# Designing a minibinder against a four-helix bundle protein

The target is a four-helix bundle protein from Candidatus Shapirobacteria.

Target sequence: MTERYNLVERVEKLGKSIISFAKQIPKNTITLPLISQFIRAGTSIGANYCEADDAESRNDYIHKVGIAKKEAREAMYWTKMLVEAEPKLKNEALVIYQEAKEVNLIMNAIIIF

Starting binder sequence: QRPFPRPSEEVIDAMDRYVTVSSRIPLELVGNPDATEEDYERLVDEEADALRDLAEAVAADRQ

This is the structural model for those sequences.
């Protein structure tokens, strides 16, 4: 594991973990819309952070990191909604929640740096 | 090459470590009734070390 890709690798792994967790959720009229929002937010974290490497200005860079930060917070929210819909998966969901929370805080540190 | 101010990868890695340790202190101490004073001191020392490493990375990046 190289220092150069630690956070990039971390956000990629988070997105993959979100997809893997979503596969475990029973599909019904309540969970399907929650799963859709959860996957969109969760996979957007890494997508936006990786785009920040291609930023053409400081404002563009902070904007892209800011989007990744917001998506991490949104993923935390949908995780709580999914736990309400499927309490049996709470332990798996807590792992996702904590990782998204840490990523959100790291993105905030980058922005205010 | 960075045509505008942004944290280096070394600074980002140090931020990652600092924020991760700092965010886990409440969970490992407050949420753990078996936590000892030694656990508290270890985690505080780890956070202080991570903060020092971040400060050093920032200083190096500004050169």
């Amino acid at each position: 594991m190289t220092e150069r890709y630690n956070l990039v690798e971390r956000v990629e792994k988070l997105g993959k973990s979100i997809i893997s967790f979503a596969k475990q959720i029973p599909k019904n009229t309540i969970t399907l819309p929650l799963i859709s929002q959860f996957i969109r937010a969760g996979t957007s974290i890494g997508a936006n952070y990786c785009e920040a490497d291609d930023a053409e200005s400081r404002n563009d860079y902070i904007h892209k990191v800011g989007i990744a930060k917001k998506e991490a917070r949104e993923a935390m929210y949908w995780t709580k909604m999914l736990v309400e819909a499927e309490p049996k998966l709470k332990n798996e969901a807590l792992v996702i929640y904590q990782e998204a929370k840490e990523v959100n805080l790291i993105m905030n540190a980058i922005i205010i740096f | 090459q960075r045509p505008f101010p942004r944290p280096s990868e070394e600074v980002i890695d140090a931020m990652d470590r600092y924020v991760t340790v700092s965010s886990r202190i409440p969970l490992e101490l407050v949420g753990n009734p078996d936590a000892t004073e030694e656990d508290y001191e270890r985690l505080v020392d780890e956070e202080a070390d991570a903060l020092r490493d971040l400060a050093e990375a920032v200083a190096a990046d500004r050169q």

All structures and effects on binding described here come from computation, not experiment.

## 1. R6S, E9Q and V11E

Together, R6S, E9Q and V11E are predicted to be deleterious relative to the template, the best design so far and here the starting binder. No reliable pose emerges. Serine cannot reproduce binder Arg6's salt bridge to target Asp53, and Glu11 brings charge where valine meets target Phe113. Either could matter, while binder Glu9 has no steady contact to lose.

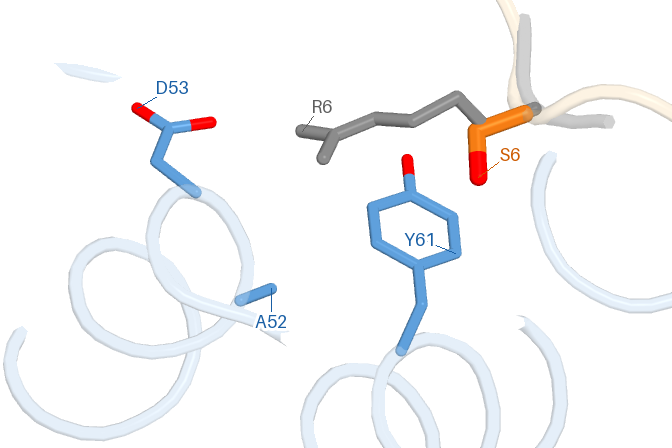
R6S overlaid on the template's pose near target Asp53 and Tyr61, with the old side chain gray, the new one orange and target residues blue. In every panel, a dashed line is a polar contact in that particular model; a bond that most other predictions lack is treated as absent in the text.

## 2. T20F

The T20F design is inferior by the score, and its placement is uncertain. Thr20, in the binder's first helix, hydrogen-bonds to target Arg10. Phenylalanine lacks the hydroxyl and may be too bulky.

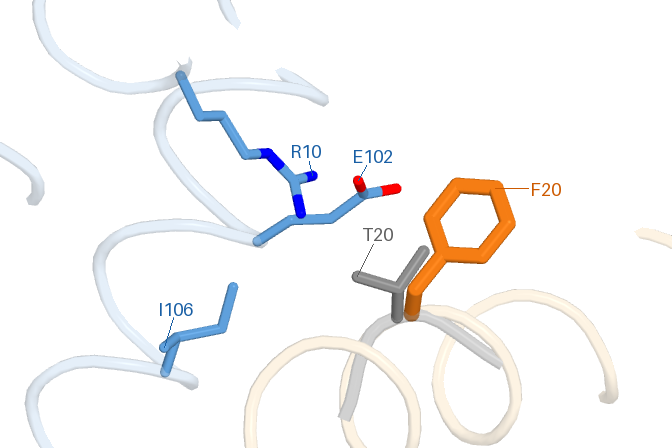
T20F overlaid on the template's pose beside target Arg10, Glu102 and Ile106.

## 3. F4M, M15D and R24Y

Combining F4M, M15D and R24Y is predicted to be deleterious and leaves the pose unresolved. Binder Phe4 lies against target residues Ala55 to Arg58 and Tyr61, while binder Arg24 pairs with target Glu102. Both interactions are at risk, and Asp15 puts a charge where methionine meets the target's nonpolar Ala109, Ile110 and Phe113.

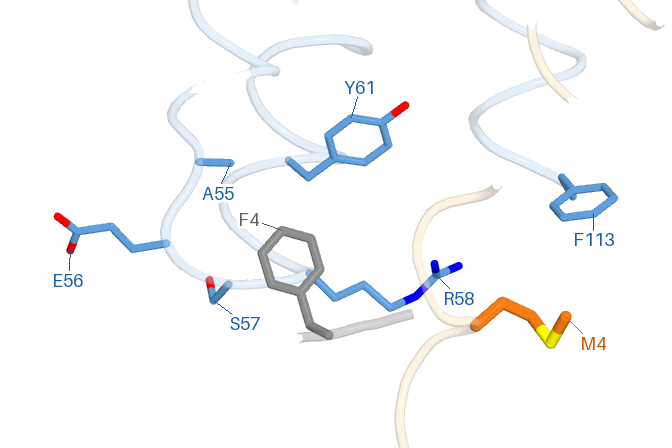
F4M overlaid on the template's pose near target Ala55 to Arg58, Tyr61 and Phe113.

## 4. P7Q, E9S and V58I

With P7Q, E9S and V58I, the design is inferior by the score and cannot be placed reliably. Pro7, in the binder's N-terminal loop, rests on target Tyr61 and Phe113, and Val58 in its second helix also touches Phe113. Glutamine may loosen the loop, or isoleucine may crowd the ring.

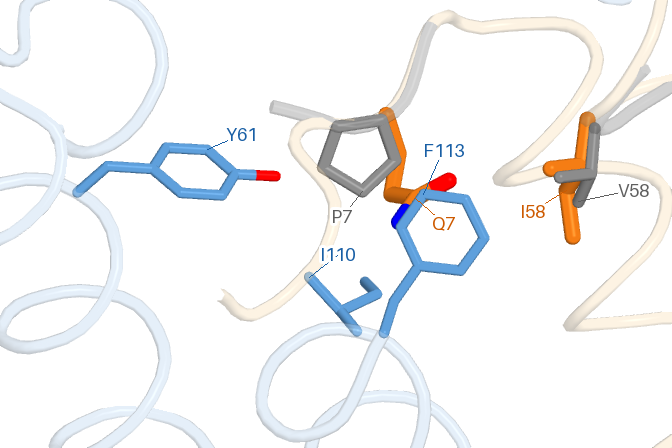
P7Q and V58I overlaid on the template's pose near target Tyr61, Ile110 and Phe113.

## 5. P7M, D13Y, D16I and V58M

The set P7M, D13Y, D16I and V58M is predicted to be deleterious, with no dependable pose. Isoleucine cannot replace binder Asp16's salt bridge to target Arg10. Both methionines also alter residues that meet target Phe113, so the cause is ambiguous.

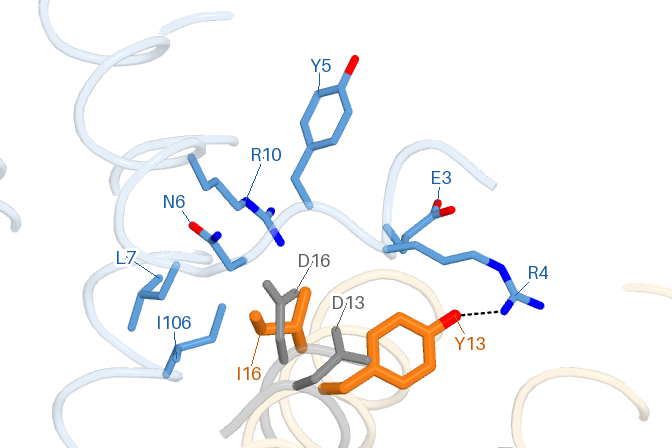
D16I and D13Y near target Glu3 to Leu7, Arg10 and Ile106.

## 6. Y40L

Y40L is superior by the score and becomes the template. Neither residue at this position in the binder's second helix steadily touches the target, so contacts do not explain the gain. Leucine may suit the binder's own fold better.

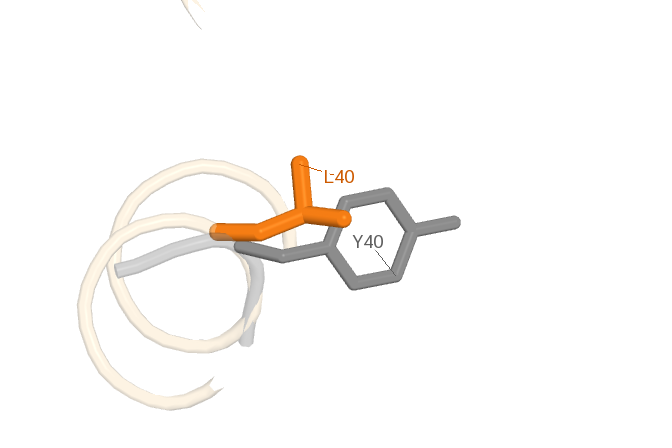
Y40L with the old binder overlaid on the new pose and no target residue close enough to draw.

## 7. T20Y

T20Y is predicted to be strongly deleterious, and the pose becomes uncertain. Tyrosine has a hydroxyl, but holds it much farther from the backbone than threonine does. As with phenylalanine, the ring probably fits poorly beside target Arg10.

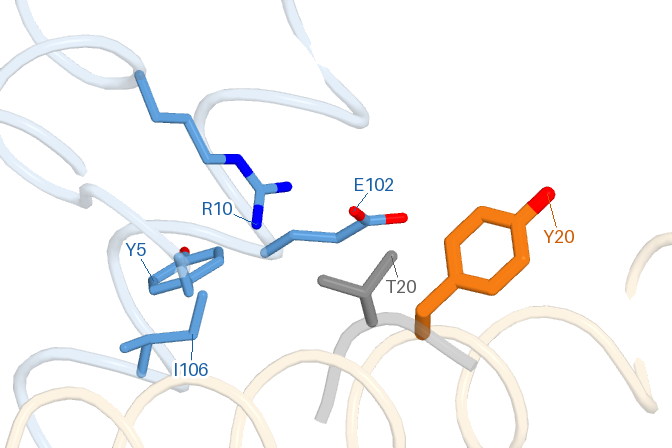
T20Y near target Tyr5, Arg10, Glu102 and Ile106.

## 8. V11T

V11T is predicted to be beneficial and is carried forward. Threonine has nearly the shape of valine and keeps the contact with target Phe113. Farther along the helix, binder Ser23 gains a hydrogen bond to target Glu102, suggesting a subtle shift in seating.

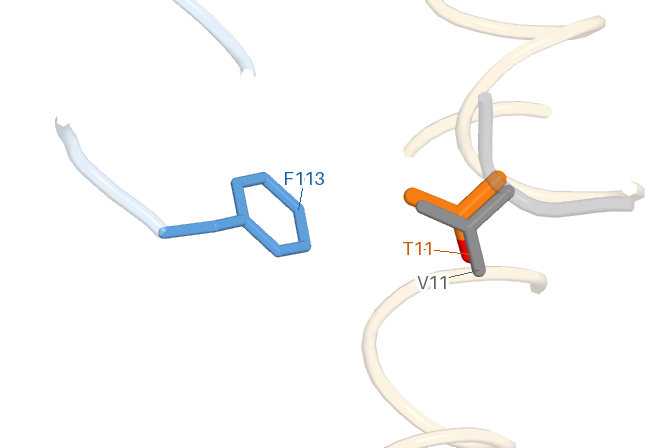
V11T beside target Phe113.

## 9. S23G, L27M, G31R and R62K

The design with S23G, L27M, G31R and R62K is superior by the score, and all four edits are kept. Binder Met27 reaches target Leu94 as well as Gln98, Arg31 grazes the target around Leu94, and Lys62 gains contact with target Phe113.

Gly23 gives up the hydrogen bond to target Glu102. Binder Arg24 loses its salt bridge to that residue, but also its proximity to the like-charged target Arg10. Broader packing and reduced repulsion may outweigh the losses.

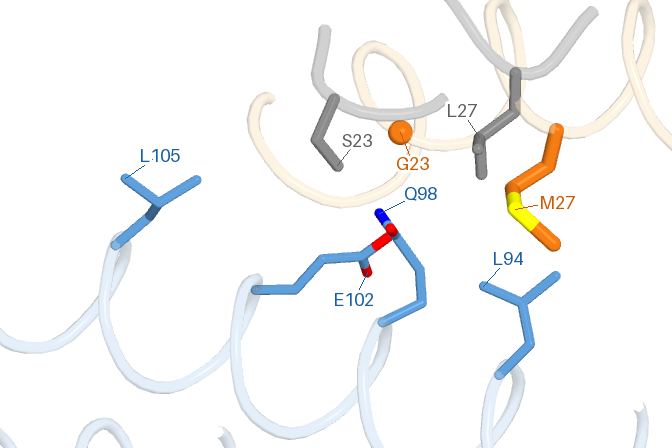
S23G and L27M near target Leu94, Gln98, Glu102 and Leu105.

## 10. F4L and R6K

Pairing F4L with R6K gives a design that is far inferior by the score. Binder Leu4 makes a backbone hydrogen bond to target Arg58 but loses phenylalanine's broad packing. Lys6 still touches target Tyr61, yet no longer pairs with target Asp53. Preserving hydrophobicity and charge appears insufficient in this loop.

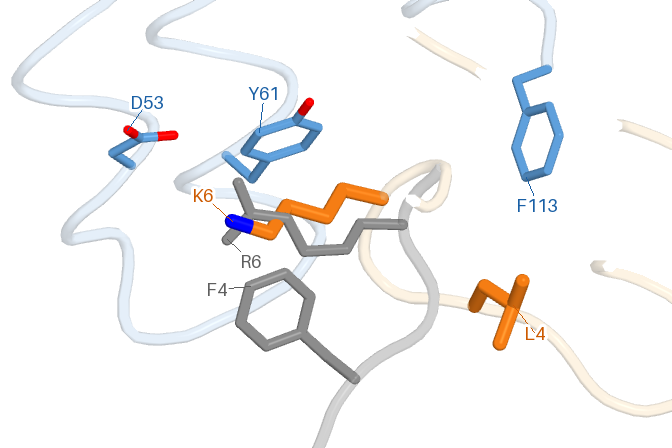
F4L and R6K, with the old binder overlaid on the new pose, near target Asp53, Tyr61 and Phe113.

## 11. F4W, E10R, D13A and E47R

F4W, E10R, D13A and E47R are jointly predicted to be deleterious. Binder Trp4 keeps phenylalanine's partners, Ala13 still touches target Tyr5, and neither new arginine steadily engages the target. Elsewhere, binder Pro7, Arg17 and Met27 lose contact with target Tyr61, Tyr5 and Gln98, respectively. The larger ring or the altered charges may displace the binder.

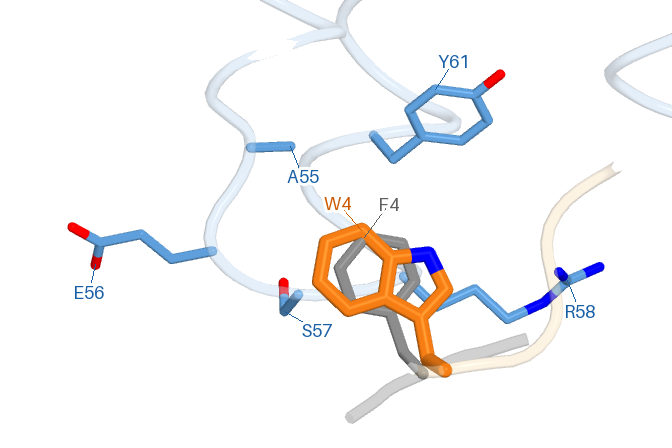
F4W beside target Ala55 to Arg58 and Tyr61.

## 12. F4Y and P26E

F4Y with P26E is superior by the score, giving a new template. Binder Tyr4 preserves the aromatic packing and adds a hydrogen bond to the backbone of target Ala55. Binder Glu26 forms a salt bridge with target Lys101, where proline makes no steady contact. Either addition could account for the gain.

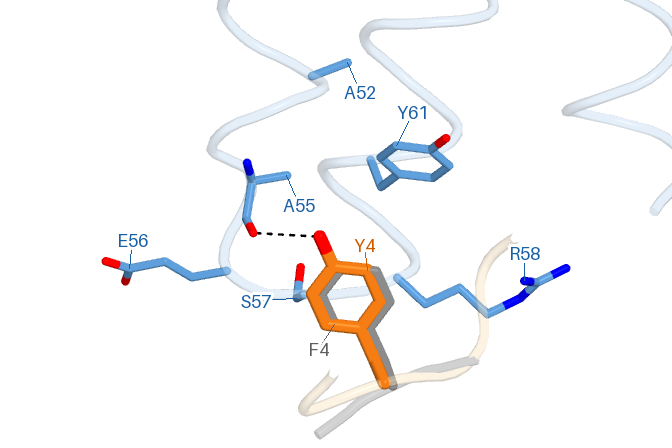
F4Y near target Ala52, Ala55 to Arg58 and Tyr61.

## 13. R17I and T20E

R17I and T20E together are predicted to be strongly deleterious, and no trustworthy pose results. Isoleucine may not reach target Tyr5 as arginine does. Glutamate could in principle pair with target Arg10, but may be too long for Thr20's place and could be repelled by target Glu102.

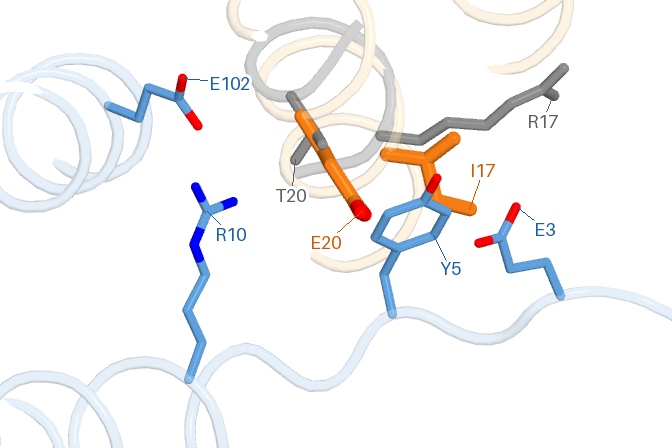
T20E and R17I overlaid on the template's pose near target Glu3, Tyr5, Arg10 and Glu102.

## 14. D61L

By the score, D61L is far inferior, with an uncertain pose. Asp61, near the binder's C terminus, touches target Phe113. Leucine might seem a natural partner for that ring, and the known contact does not explain the loss. Aspartate's size or polarity may help position the helix end.

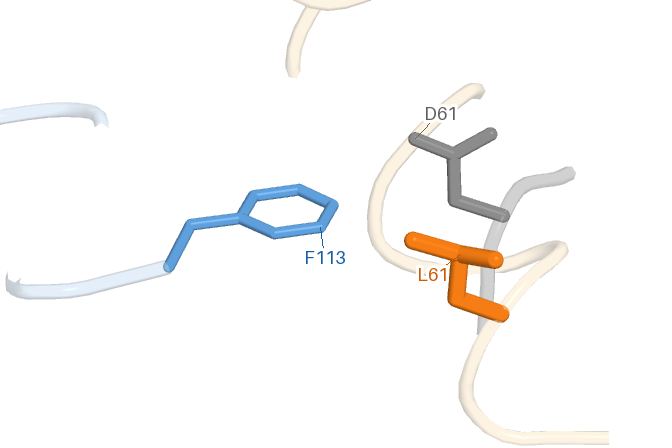
D61L beside target Phe113.

## 15. R17W, E37R and D53V

The combination of R17W, E37R and D53V is predicted to be beneficial and becomes the template. Binder Trp17 keeps arginine's contact with target Tyr5 and extends to target Met1, plausibly through its broad ring. Binder positions 37 and 53 have no steady target contact before or after, though they could contribute indirectly.

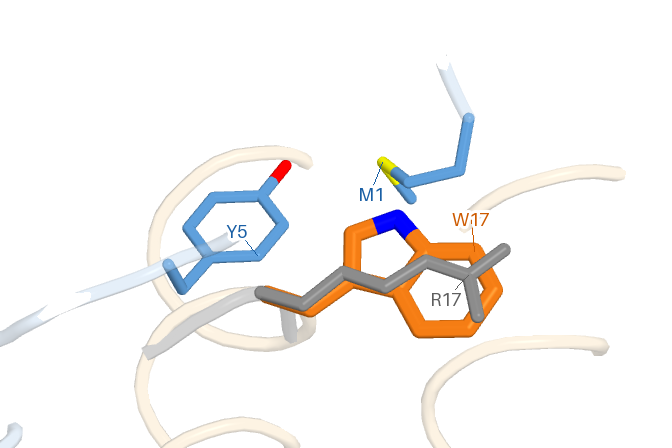
R17W beside target Met1 and Tyr5.

## 16. D34G and D45A

D34G with D45A is predicted to be neutral, so the template stands. Neither position, in the binder's connecting loop and second helix, steadily meets the target. Binder Pro5 loses its packing against target Arg58 at no evident cost.

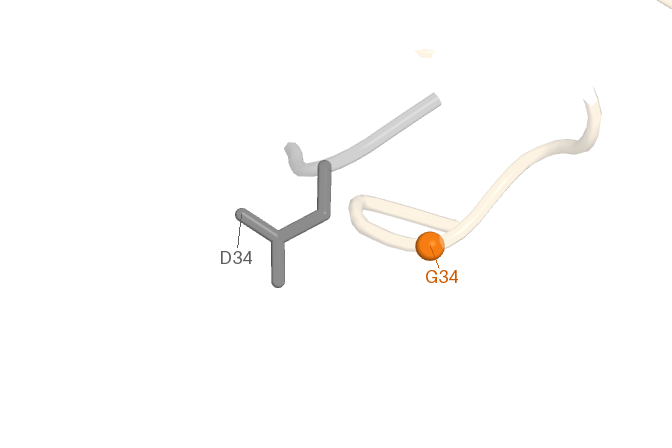
D34G, with no target residue close enough to draw.

## 17. P7M, D13T and E26I

The design carrying P7M, D13T and E26I is far inferior by the score. Binder Thr13 gains a hydrogen bond to the backbone of target Tyr5, but Met7 loses target Tyr61 and Ile26 cannot pair with target Lys101. Binder Met15 trades target Ile110 for Ile106, while Pro5 and Thr11 lose packing on target Arg58 and Phe113. These losses probably outweigh the new bond.

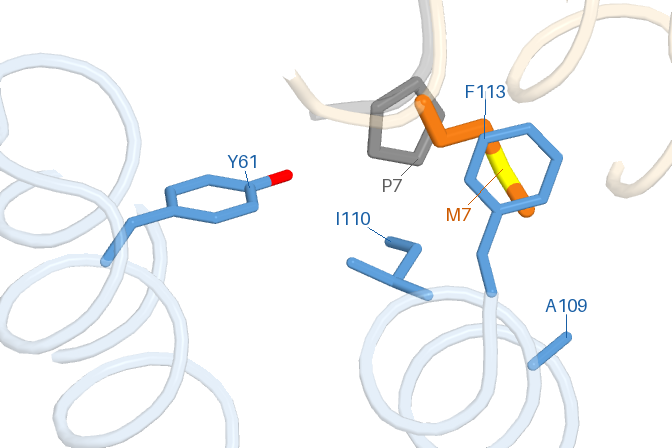
P7M near target Tyr61, Ala109, Ile110 and Phe113.

## 18. Y4L, D13I, T20N and D61Y

Y4L, D13I, T20N and D61Y are together predicted to be strongly deleterious, leaving the pose undetermined. Leucine lacks the ring and hydroxyl that binder Tyr4 presents to the target loop, and asparagine may not reproduce Thr20's bond to target Arg10. Isoleucine and tyrosine replace aspartates that touch target Tyr5 and Phe113, so no single cause can be assigned.

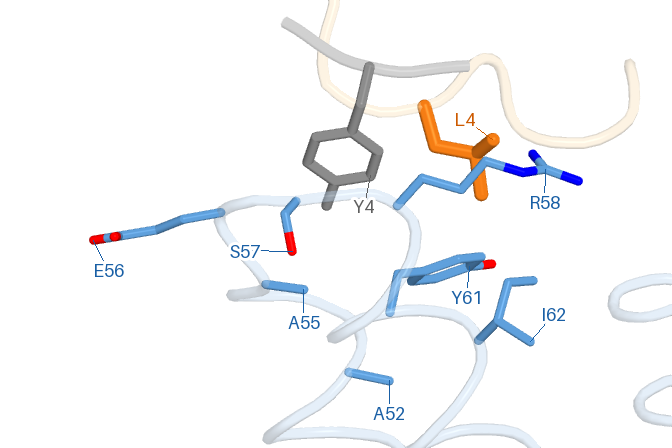
Y4L near target Ala52, Ala55 to Arg58, Tyr61 and Ile62.

## What the predictions favor

Design 15 is the best overall, far superior to the start by the score and with a confidently modelled interface. It carries F4Y, V11T, R17W, S23G, P26E, L27M, G31R, E37R, Y40L, D53V and R62K.

Final binder sequence: QRPYPRPSEETIDAMDWYVTVSGRIEMELVRNPDATREDLERLVDEEADALRVLAEAVAADKQ

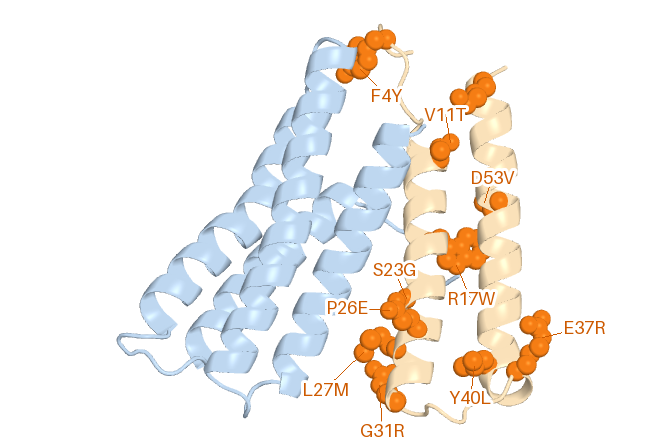
The final complex, with the target pale blue, the binder pale orange and side chains that differ from the start as orange spheres.

In the binder's N-terminal loop, the predictions favor Tyr4 against the target's Ala55 to Arg58 loop, Arg6 paired with target Asp53, and Pro7 against target Tyr61 and Phe113. Along the first helix, they favor nonpolar Ile12, Met15 and Val19 over the target surface formed by Leu105, Ile106, Ala109 and Ile110. Binder Asp16 and the small, hydroxyl-bearing Thr20 engage target Arg10.

Around this core, binder Trp17 covers target Met1 and Tyr5, Glu26 pairs with target Lys101, and Met27 reaches target Leu94 and Gln98. Binder Thr11, Val58, Asp61 and Lys62 gather around target Phe113.

The clearest things to avoid, each tested alone, are aromatic rings at binder position 20 and leucine at 61. Designs that lose the ring at 4, replace Arg6 or Pro7, or put charge at 15 are also predicted to fare worse, although those edits always come with others.